# Antibody substitutions against a PepSY domain-containing protein

The target is a PepSY domain-containing protein from Pseudomonadota.

Target sequence: MQLRHMLLAASTLSLATVAFAGPQCTDTPKTGWLTEEAMKQKIAADGYTIDKFKVTAGNCYEIYGKDKNGQKAEVYFNPVDGNVVKAKQG

Starting antibody Fv, numbered sequentially along each chain: VH: EVQLVQSGAEVKKPGSSVKVSCKASGGIFRYSFISWVRQAPGQGLEWMGVIIPYYGKANYAQKFQGRVTITADESTSTAYMELSSLRSEDTAVYYCARRSVYYFGLAYWGQGTLVTVSS VL: NFMLTQPHSVSESPGKTVTISCTRSSGSIRGPYVQWYQQRPGSAPTTVIYEYNKRPSGVPDRFSGSIDSSSNSASLTISGLKTEDEADYYCQSRDSKNNVYVFGGGTKLTVL

Predicted complex (target, then binder):
Amino acid sequence: MQLRHMLLAASTLSLATVAFAGPQCTDTPKTGWLTEEAMKQKIAADGYTIDKFKVTAGNCYEIYGKDKNGQKAEVYFNPVDGNVVKAKQG
Amino acid sequence: EVQLVQSGAEVKKPGSSVKVSCKASGGIFRYSFISWVRQAPGQGLEWMGVIIPYYGKANYAQKFQGRVTITADESTSTAYMELSSLRSEDTAVYYCARRSVYYFGLAYWGQGTLVTVSS
Amino acid sequence: NFMLTQPHSVSESPGKTVTISCTRSSGSIRGPYVQWYQQRPGSAPTTVIYEYNKRPSGVPDRFSGSIDSSSNSASLTISGLKTEDEADYYCQSRDSKNNVYVFGGGTKLTVL
């Protein structure tokens, strides 16, 4: 039995990641976002209630509120399509 | 400001159907929760079901499953509740109501639609 | 899949305090939040309490709400009763598993 060892030259290019304070949701300009009124209503349609609503430095809509089970939640939404980017309990 | 305006009172015979409309203004209709709640004379409030126009699928209380159809028309910002195989005990005021974004309760109510089922 | 039980009627004099109970038959009262609605004759209900004890804008602070885990109940308390408080009052909660709303049977408040 001949086993041929192929030497794979793997060059690892280490990209320095820039750490941001929180998730990055979009690079779309704000003119392409859901309005805050529309976003709040979509968040409610997805089963949340809203205690606090804000825009983040990472271009997310963020809420503190309750999920469908009434549990405290912190959730980040993509402001273009309203999809959840990150959700945290508590 | 959110407002819900319902269609007028109806008199129906047993075995027929009724379709009540609820036109919404204010807010964004496609993302709203439109619930239907009825109240028989001298009786309490009874939740029938809900629709979210964006998702299109209604959710019903088990008691009404198979007899109630809740729909929404985004082009007219109008929700509908159709109740079939009417009986005299379906005589009631029918309300549409909309959820708040801030809490799970029904924050906005229509004026109500009296449906009378008599022979 | 639960019931909310309220007393059928309560009465009290102007200026006094009344408490209306709302007892949950199964599952914890501390799970899904409780709302309270006021309904005057011939009118649609209006919210007077949400999330157990919070008031919407425009509701007087003489309306308050509470829960008691040991009796598995919520309560609406109205102090300084006025004749305009004469109405039917409903508690409401949610079955979060089935996403359905449940109302209590209602309480007729008479202010004598």

All structures and binding outcomes described here are computed predictions, not measurements.

## Heavy Tyr102 to Phe

In the starting design, which is the first template, heavy Tyr102 of CDR-H3 rests against target Ile50. What happens when it becomes Phe?

Predicted affinity falls, and the template stays. The candidate cannot be placed reliably on the target, so its contacts are unknown. Phe keeps the ring and lacks only the hydroxyl, suggesting that a polar group is useful here.

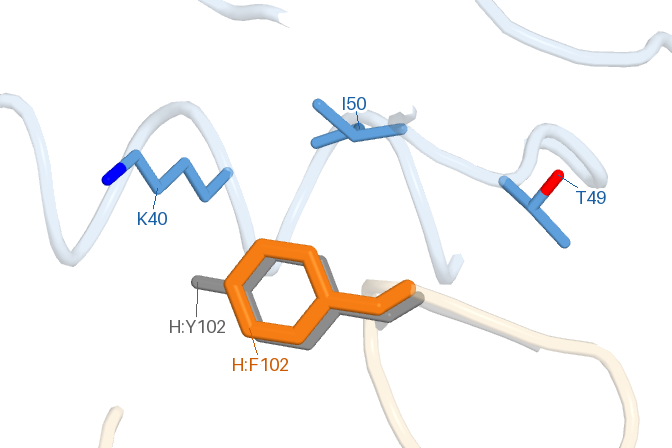
Heavy Tyr102 to Phe, with the old side chain gray, the new one orange, and target Lys40, Thr49 and Ile50 blue. Throughout, dashed lines are the polar contacts of just the one model drawn; some don't hold up in repeat predictions, and the text doesn't count them.

## Heavy Arg98 to Tyr

Heavy Arg98, in CDR-H3, hydrogen-bonds to Gln41 on a target helix. Can Tyr take its place?

Predicted affinity falls sharply, and no dependable complex emerges. Tyr can also donate a hydrogen bond, but its rigid ring probably cannot follow the path of the flexible Arg side chain.

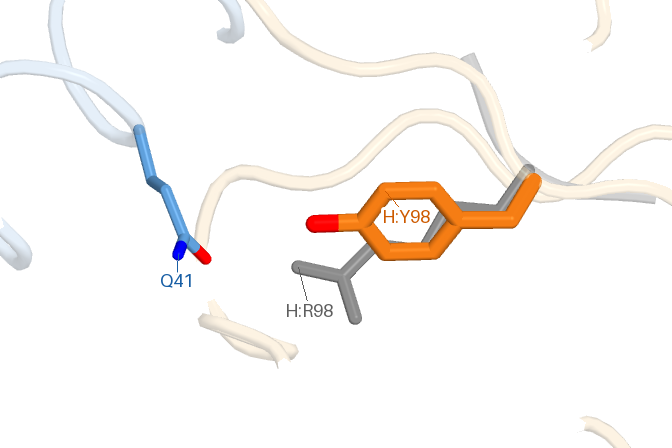
Heavy Arg98 to Tyr, overlaid on the template's pose beside target Gln41.

## Heavy Tyr102 to Phe and heavy Phe104 to Ser

Within CDR-H3, heavy Tyr102 touches target Ile50, while heavy Phe104 lies against target Thr49 and Lys68. What if they become Phe and Ser, respectively?

The pair brings a large fall in predicted affinity and an uncertain binding mode. It fares worse than heavy Tyr102 to Phe alone, so the small Ser likely adds a cost by removing packing surface.

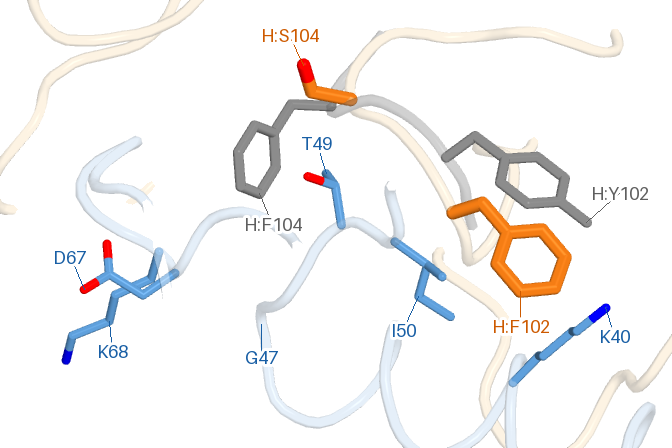
Heavy Tyr102 to Phe and Phe104 to Ser on the template's pose, with target Lys40, Gly47, Thr49, Ile50, Asp67 and Lys68.

## Heavy Tyr103 to Asp

Heavy Tyr103 in CDR-H3 only grazes target Thr49. How does Asp fare there?

Predicted affinity falls steeply, with no clear placement on the target. So light a contact does not explain the loss. The ring may support the loop's shape, or a negative charge may be unwelcome.

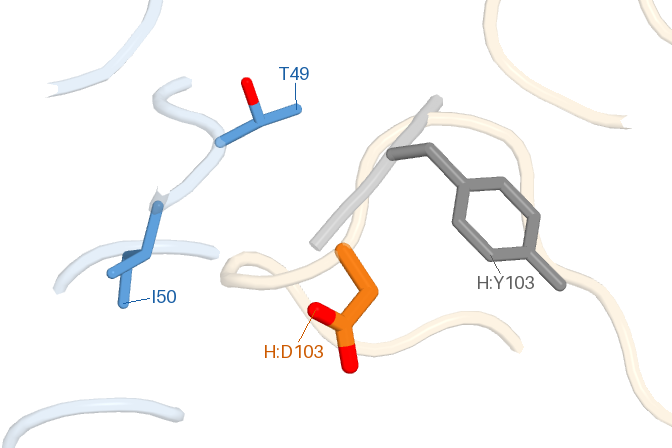
Heavy Tyr103 to Asp on the template's pose, near target Thr49 and Ile50.

## Light Arg94 to Trp

From CDR-L3, light Arg94 hydrogen-bonds to the backbone of Lys68 in a target loop. What does Trp do in its place?

With Trp, predicted affinity falls, and the new contacts are unresolved. The bulky indole probably cannot present a hydrogen-bond donor to that backbone as Arg does.

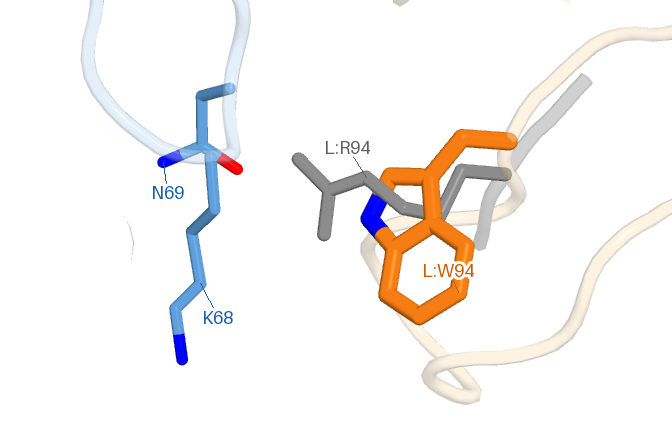
Light Arg94 to Trp, with target Lys68 and Asn69.

## Heavy Tyr102 to Asp and heavy Phe104 to Gln

Heavy Tyr102 meets target Ile50, and heavy Phe104 meets target Thr49 and Lys68. What follows when these rings give way to Asp and Gln?

Predicted affinity falls, though less than with Phe and Ser at these positions. The modelled arrangement is unreliable. Lost aromatic packing is a plausible cause, perhaps softened by polar interactions, but the two effects cannot be separated.

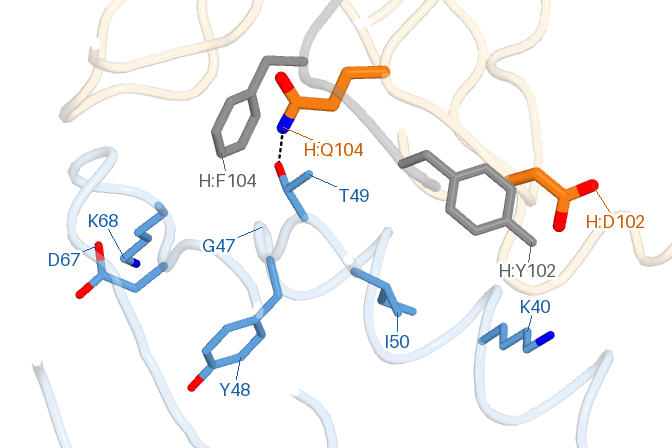
Heavy Tyr102 to Asp and Phe104 to Gln, with target Lys40, Gly47, Tyr48, Thr49, Ile50, Asp67 and Lys68.

## Heavy Arg99 to Glu and heavy Val101 to Leu

In CDR-H3, heavy Arg99 touches target Ala44 and hydrogen-bonds to the backbones of target Ala44 and Tyr48. Heavy Val101 sits against target Gln41 and Ala44 and pairs backbone to backbone with target Ile50. How do Glu and Leu, respectively, compare?

Predicted affinity falls far below the template's, leaving no trustworthy pose. The Glu carboxylate cannot donate hydrogen bonds to backbone carbonyls, and Leu may crowd the helix. Either could be responsible.

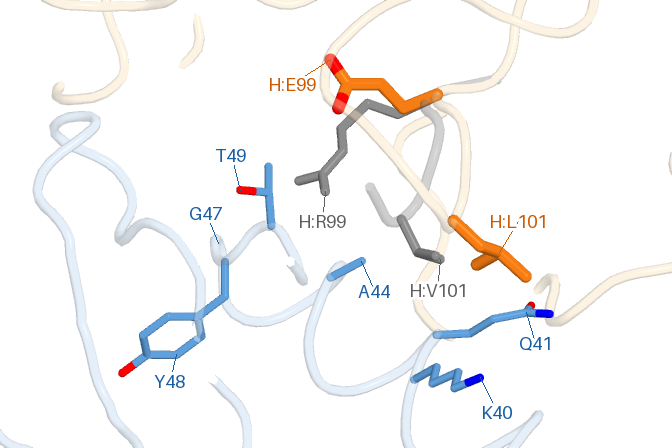
Heavy Arg99 to Glu and Val101 to Leu on the template's pose, with target Lys40, Gln41, Ala44, Gly47, Tyr48 and Thr49.

## Heavy Arg99 to Phe

What if only heavy Arg99, with its bonds to the target backbone at Ala44 and Tyr48, changes to Phe?

There is a steep fall in predicted affinity, and the binding geometry is in doubt. Phe offers packing surface but no side-chain donor, so hydrophobic bulk appears unable to replace Arg's hydrogen bonds and charge.

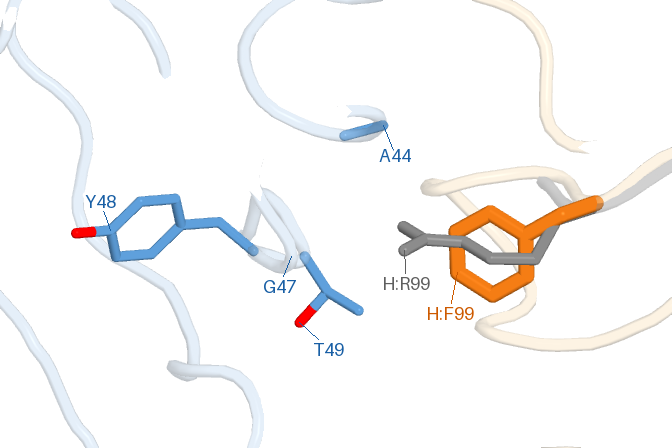
Heavy Arg99 to Phe on the template's pose, with target Ala44, Gly47, Tyr48 and Thr49.

## Heavy Tyr31 to Val and light Ser96 to Tyr

Heavy Tyr31 in CDR-H1 lies across target Gln41 and Lys42, while light Ser96 in CDR-L3 brushes target Lys68 and Asn69. What comes of Val at the first and Tyr at the second?

Predicted affinity falls greatly, and the candidate finds no convincing position. Val may cover too little of the helix, or the new Tyr may crowd the target loop. This pair does not distinguish the two.

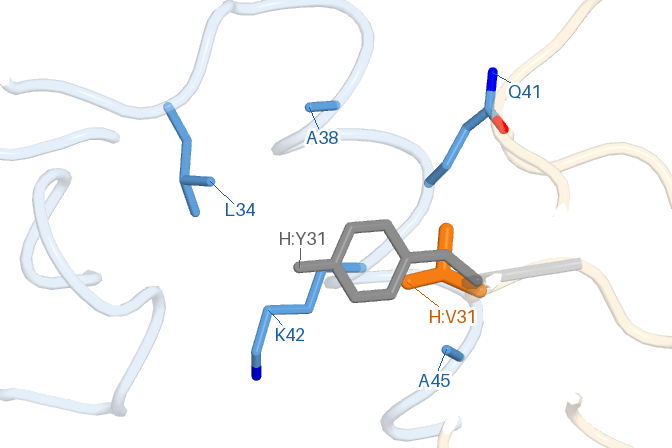
Heavy Tyr31 to Val on the template's pose, with target Leu34, Ala38, Gln41, Lys42 and Ala45.

## Heavy Val101 to Asp

Heavy Val101 nestles against target Gln41 and Ala44 and shares a backbone hydrogen bond with target Ile50. Does the similarly sized Asp suit this spot?

Predicted affinity falls sharply. The structure is too uncertain to show contacts, but burying a carboxylate against the methyl group of target Ala44 would likely strip away its water with little in return.

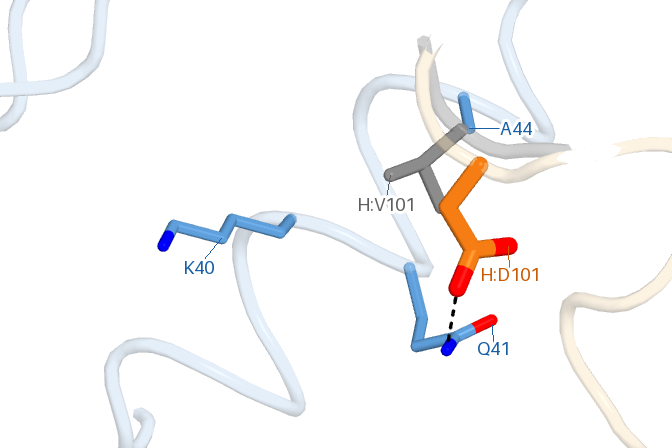
Heavy Val101 to Asp, with target Lys40, Gln41 and Ala44.

## Heavy Tyr31 to Gly

How does the design respond when heavy Tyr31, which covers target Gln41 and Lys42, becomes Gly?

The result is a large fall in predicted affinity, without a settled pose. Gly removes the side chain and frees the backbone, so it probably sacrifices packing and may loosen CDR-H1.

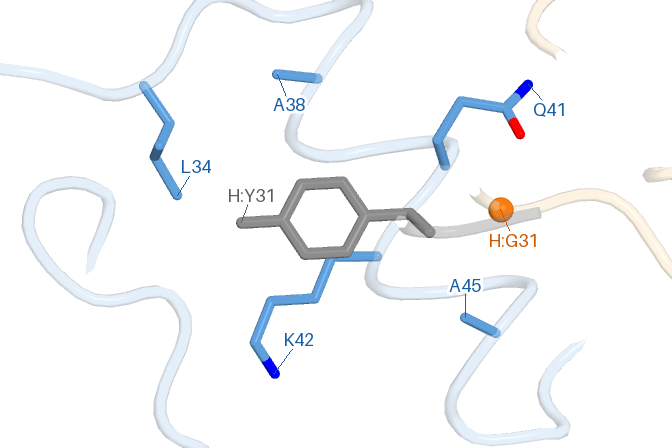
Heavy Tyr31 to Gly, with target Leu34, Ala38, Gln41, Lys42 and Ala45.

## Heavy Arg99 to Asn and heavy Tyr103 to Glu

Heavy Arg99 bonds to the target backbone at Ala44 and Tyr48, and heavy Tyr103 skims target Thr49. What is the effect of making them Asn and Glu?

Predicted affinity falls a long way, and the interface cannot be modelled with confidence. Asn may be too short to reach the backbone, while Glu, like Asp earlier, trades a ring for an acid. Neither can be blamed alone.

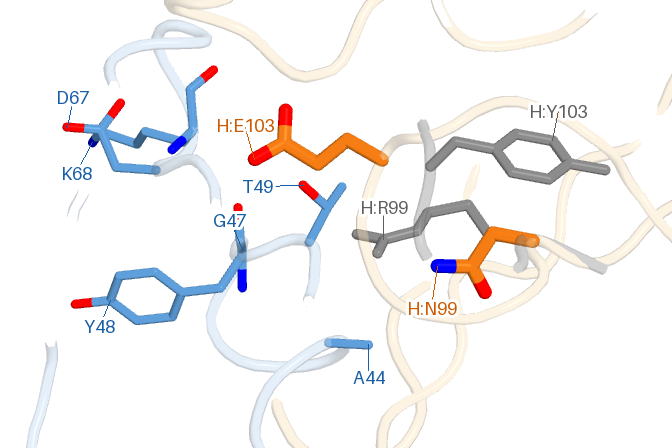
Heavy Arg99 to Asn and Tyr103 to Glu on the template's pose, with target Ala44, Gly47, Tyr48, Thr49, Asp67 and Lys68.

## Heavy Tyr102 to His

Can His stand in for heavy Tyr102, which leans on target Ile50?

Predicted affinity holds about level, and the template is unchanged. His hydrogen-bonds to the backbone of target Ile50 in place of the earlier packing, while heavy Phe33 loses contact with target Ala44. The new bond may offset these losses, consistent with a polar ring suiting this position better than Phe.

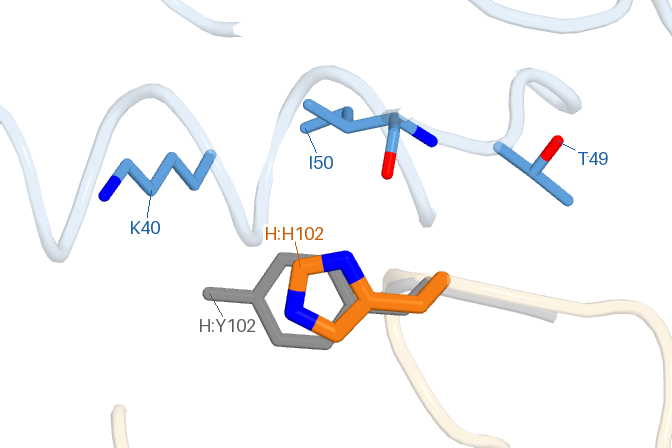
Heavy Tyr102 to His, with target Lys40, Thr49 and Ile50.

## Heavy Tyr31 to Ser

Heavy Tyr31 presses against target Gln41 and Lys42. What happens with Ser, which also carries a hydroxyl?

Predicted affinity falls heavily, and no reliable contacts can be read. Together with the Gly result, this suggests that the position depends on Tyr's size and reach, which a small polar residue cannot supply.

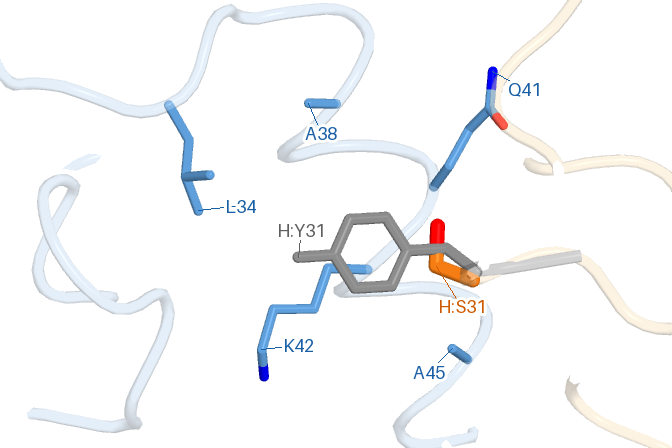
Heavy Tyr31 to Ser on the template's pose, with target Leu34, Ala38, Gln41, Lys42 and Ala45.

## Heavy Ile28 to Thr and light Arg94 to Leu

Heavy Ile28 in CDR-H1 contacts target Glu37, Ala38 and Gln41, and its backbone hydrogen-bonds to that Gln. Light Arg94 bonds to the backbone of target Lys68. How do Thr and Leu, respectively, perform?

Together they make predicted affinity fall steeply, leaving the pose undetermined. Thr offers less hydrophobic surface, and the Leu side chain cannot hydrogen-bond, so either or both may contribute.

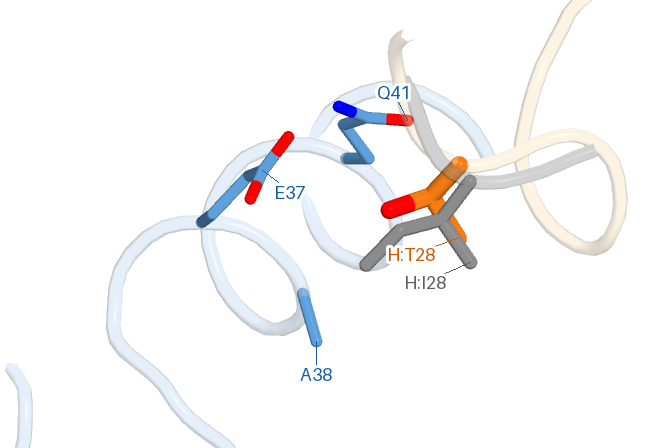
Heavy Ile28 to Thr on the template's pose, with target Glu37, Ala38 and Gln41.

## Heavy Gly27 to Leu and light Tyr33 to Leu

Heavy Gly27 in CDR-H1 makes faint contact with target Glu37 and Gln41, and light Tyr33 in CDR-L1 rests on target Lys66. What if both become Leu?

Predicted affinity rises sharply, and this candidate becomes the template. Heavy Leu27 only brushes target Gln41, while light Leu33 sits against target Gly70 instead of Lys66. These modest changes do not readily explain the gain. Replacing Gly may steady CDR-H1, or the smaller light-chain residue may allow a closer fit, but neither substitution is tested alone.

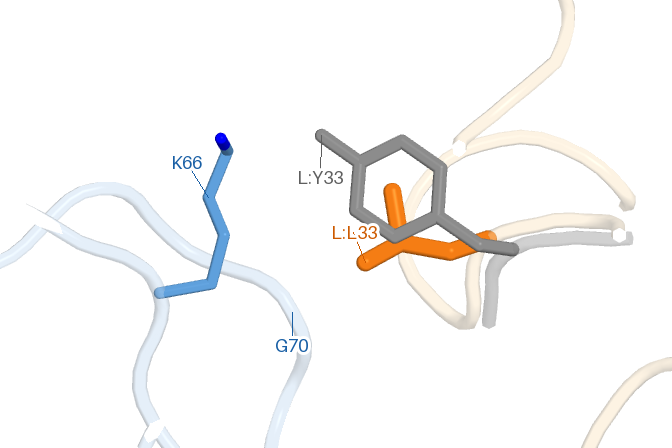
Light Tyr33 to Leu, with target Lys66 and Gly70.

## Heavy Tyr31 to Phe and heavy Phe104 to Leu

In the new template, heavy Tyr31 spans target Gln41, Lys42 and Ala45, and heavy Phe104 touches target Thr49. What do Phe at the first and Leu at the second bring?

Predicted affinity falls greatly, so neither is kept. The complex is too uncertain to interpret. Both substitutions are conservative, which hints that the hydroxyl of heavy Tyr31, the ring of heavy Phe104, or both have a specific role.

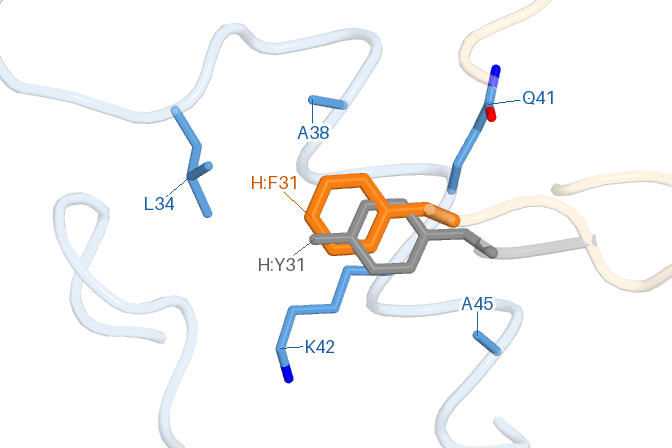
Heavy Tyr31 to Phe, with target Leu34, Ala38, Gln41, Lys42 and Ala45.

## Heavy Tyr55 to Asn

Heavy Tyr55 in CDR-H2 lies against target Ala45 and hydrogen-bonds to target Asp46. How does Asn fare here?

Predicted affinity rises, and the substitution joins the template. Asn makes no consistent target contact. Heavy Phe33 also loses its packing with target Ala44, heavy Arg99 its bond to that residue's backbone, and light Leu33 its contact with target Gly70. The contacts do not explain the gain, though a smaller side chain might let neighboring loops settle more comfortably.

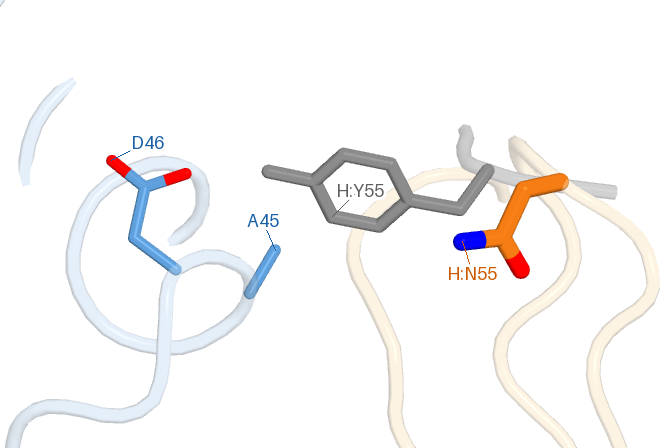
Heavy Tyr55 to Asn, with target Ala45 and Asp46.

## Heavy Gly27 to Leu, heavy Tyr55 to Asn and light Tyr33 to Leu together

The best design overall carries these three substitutions. Its predicted affinity is far above that of the start, and its interface is modelled with confidence.

Final sequence: VH: EVQLVQSGAEVKKPGSSVKVSCKASGLIFRYSFISWVRQAPGQGLEWMGVIIPYNGKANYAQKFQGRVTITADESTSTAYMELSSLRSEDTAVYYCARRSVYYFGLAYWGQGTLVTVSS VL: NFMLTQPHSVSESPGKTVTISCTRSSGSIRGPLVQWYQQRPGSAPTTVIYEYNKRPSGVPDRFSGSIDSSSNSASLTISGLKTEDEADYYCQSRDSKNNVYVFGGGTKLTVL

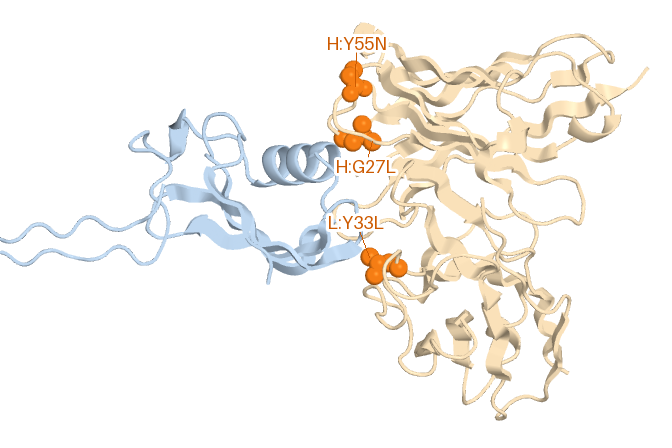
The whole final complex, with the target pale blue, the binder pale orange and the side chains that differ from the start as orange spheres.

## What does this target want from a binder?

The predictions favor a binder that covers the target's helical surface from Ala38 to Ala45 and the strand at Thr49 and Ile50. On the helix, they favor Tyr at heavy 31 and a compact, nonpolar Val at heavy 101, whose backbone also pairs with target Ile50. Heavy Ile28 adds packing, and heavy Phe33, Ile52 and Tyr54 gather around target Ala45, though their individual contributions are untested. Along the strand, a polar ring, Tyr or His, suits heavy 102, where the final Tyr also hydrogen-bonds to target Lys40. Tyr at heavy 103 and Phe at heavy 104 appear worth keeping.

The predictions also favor long hydrogen-bond donors: heavy Arg98 for target Gln41, heavy Arg99 for the backbone of target Tyr48, and light Arg94 for the backbone of target Lys68.

They disfavor aromatic replacements for those arginines, small residues at heavy 31, and acids at heavy 101 or 103. Predicted gains come at positions with little target contact in the final model: Leu at heavy 27 and light 33 as a pair, and Asn at heavy 55.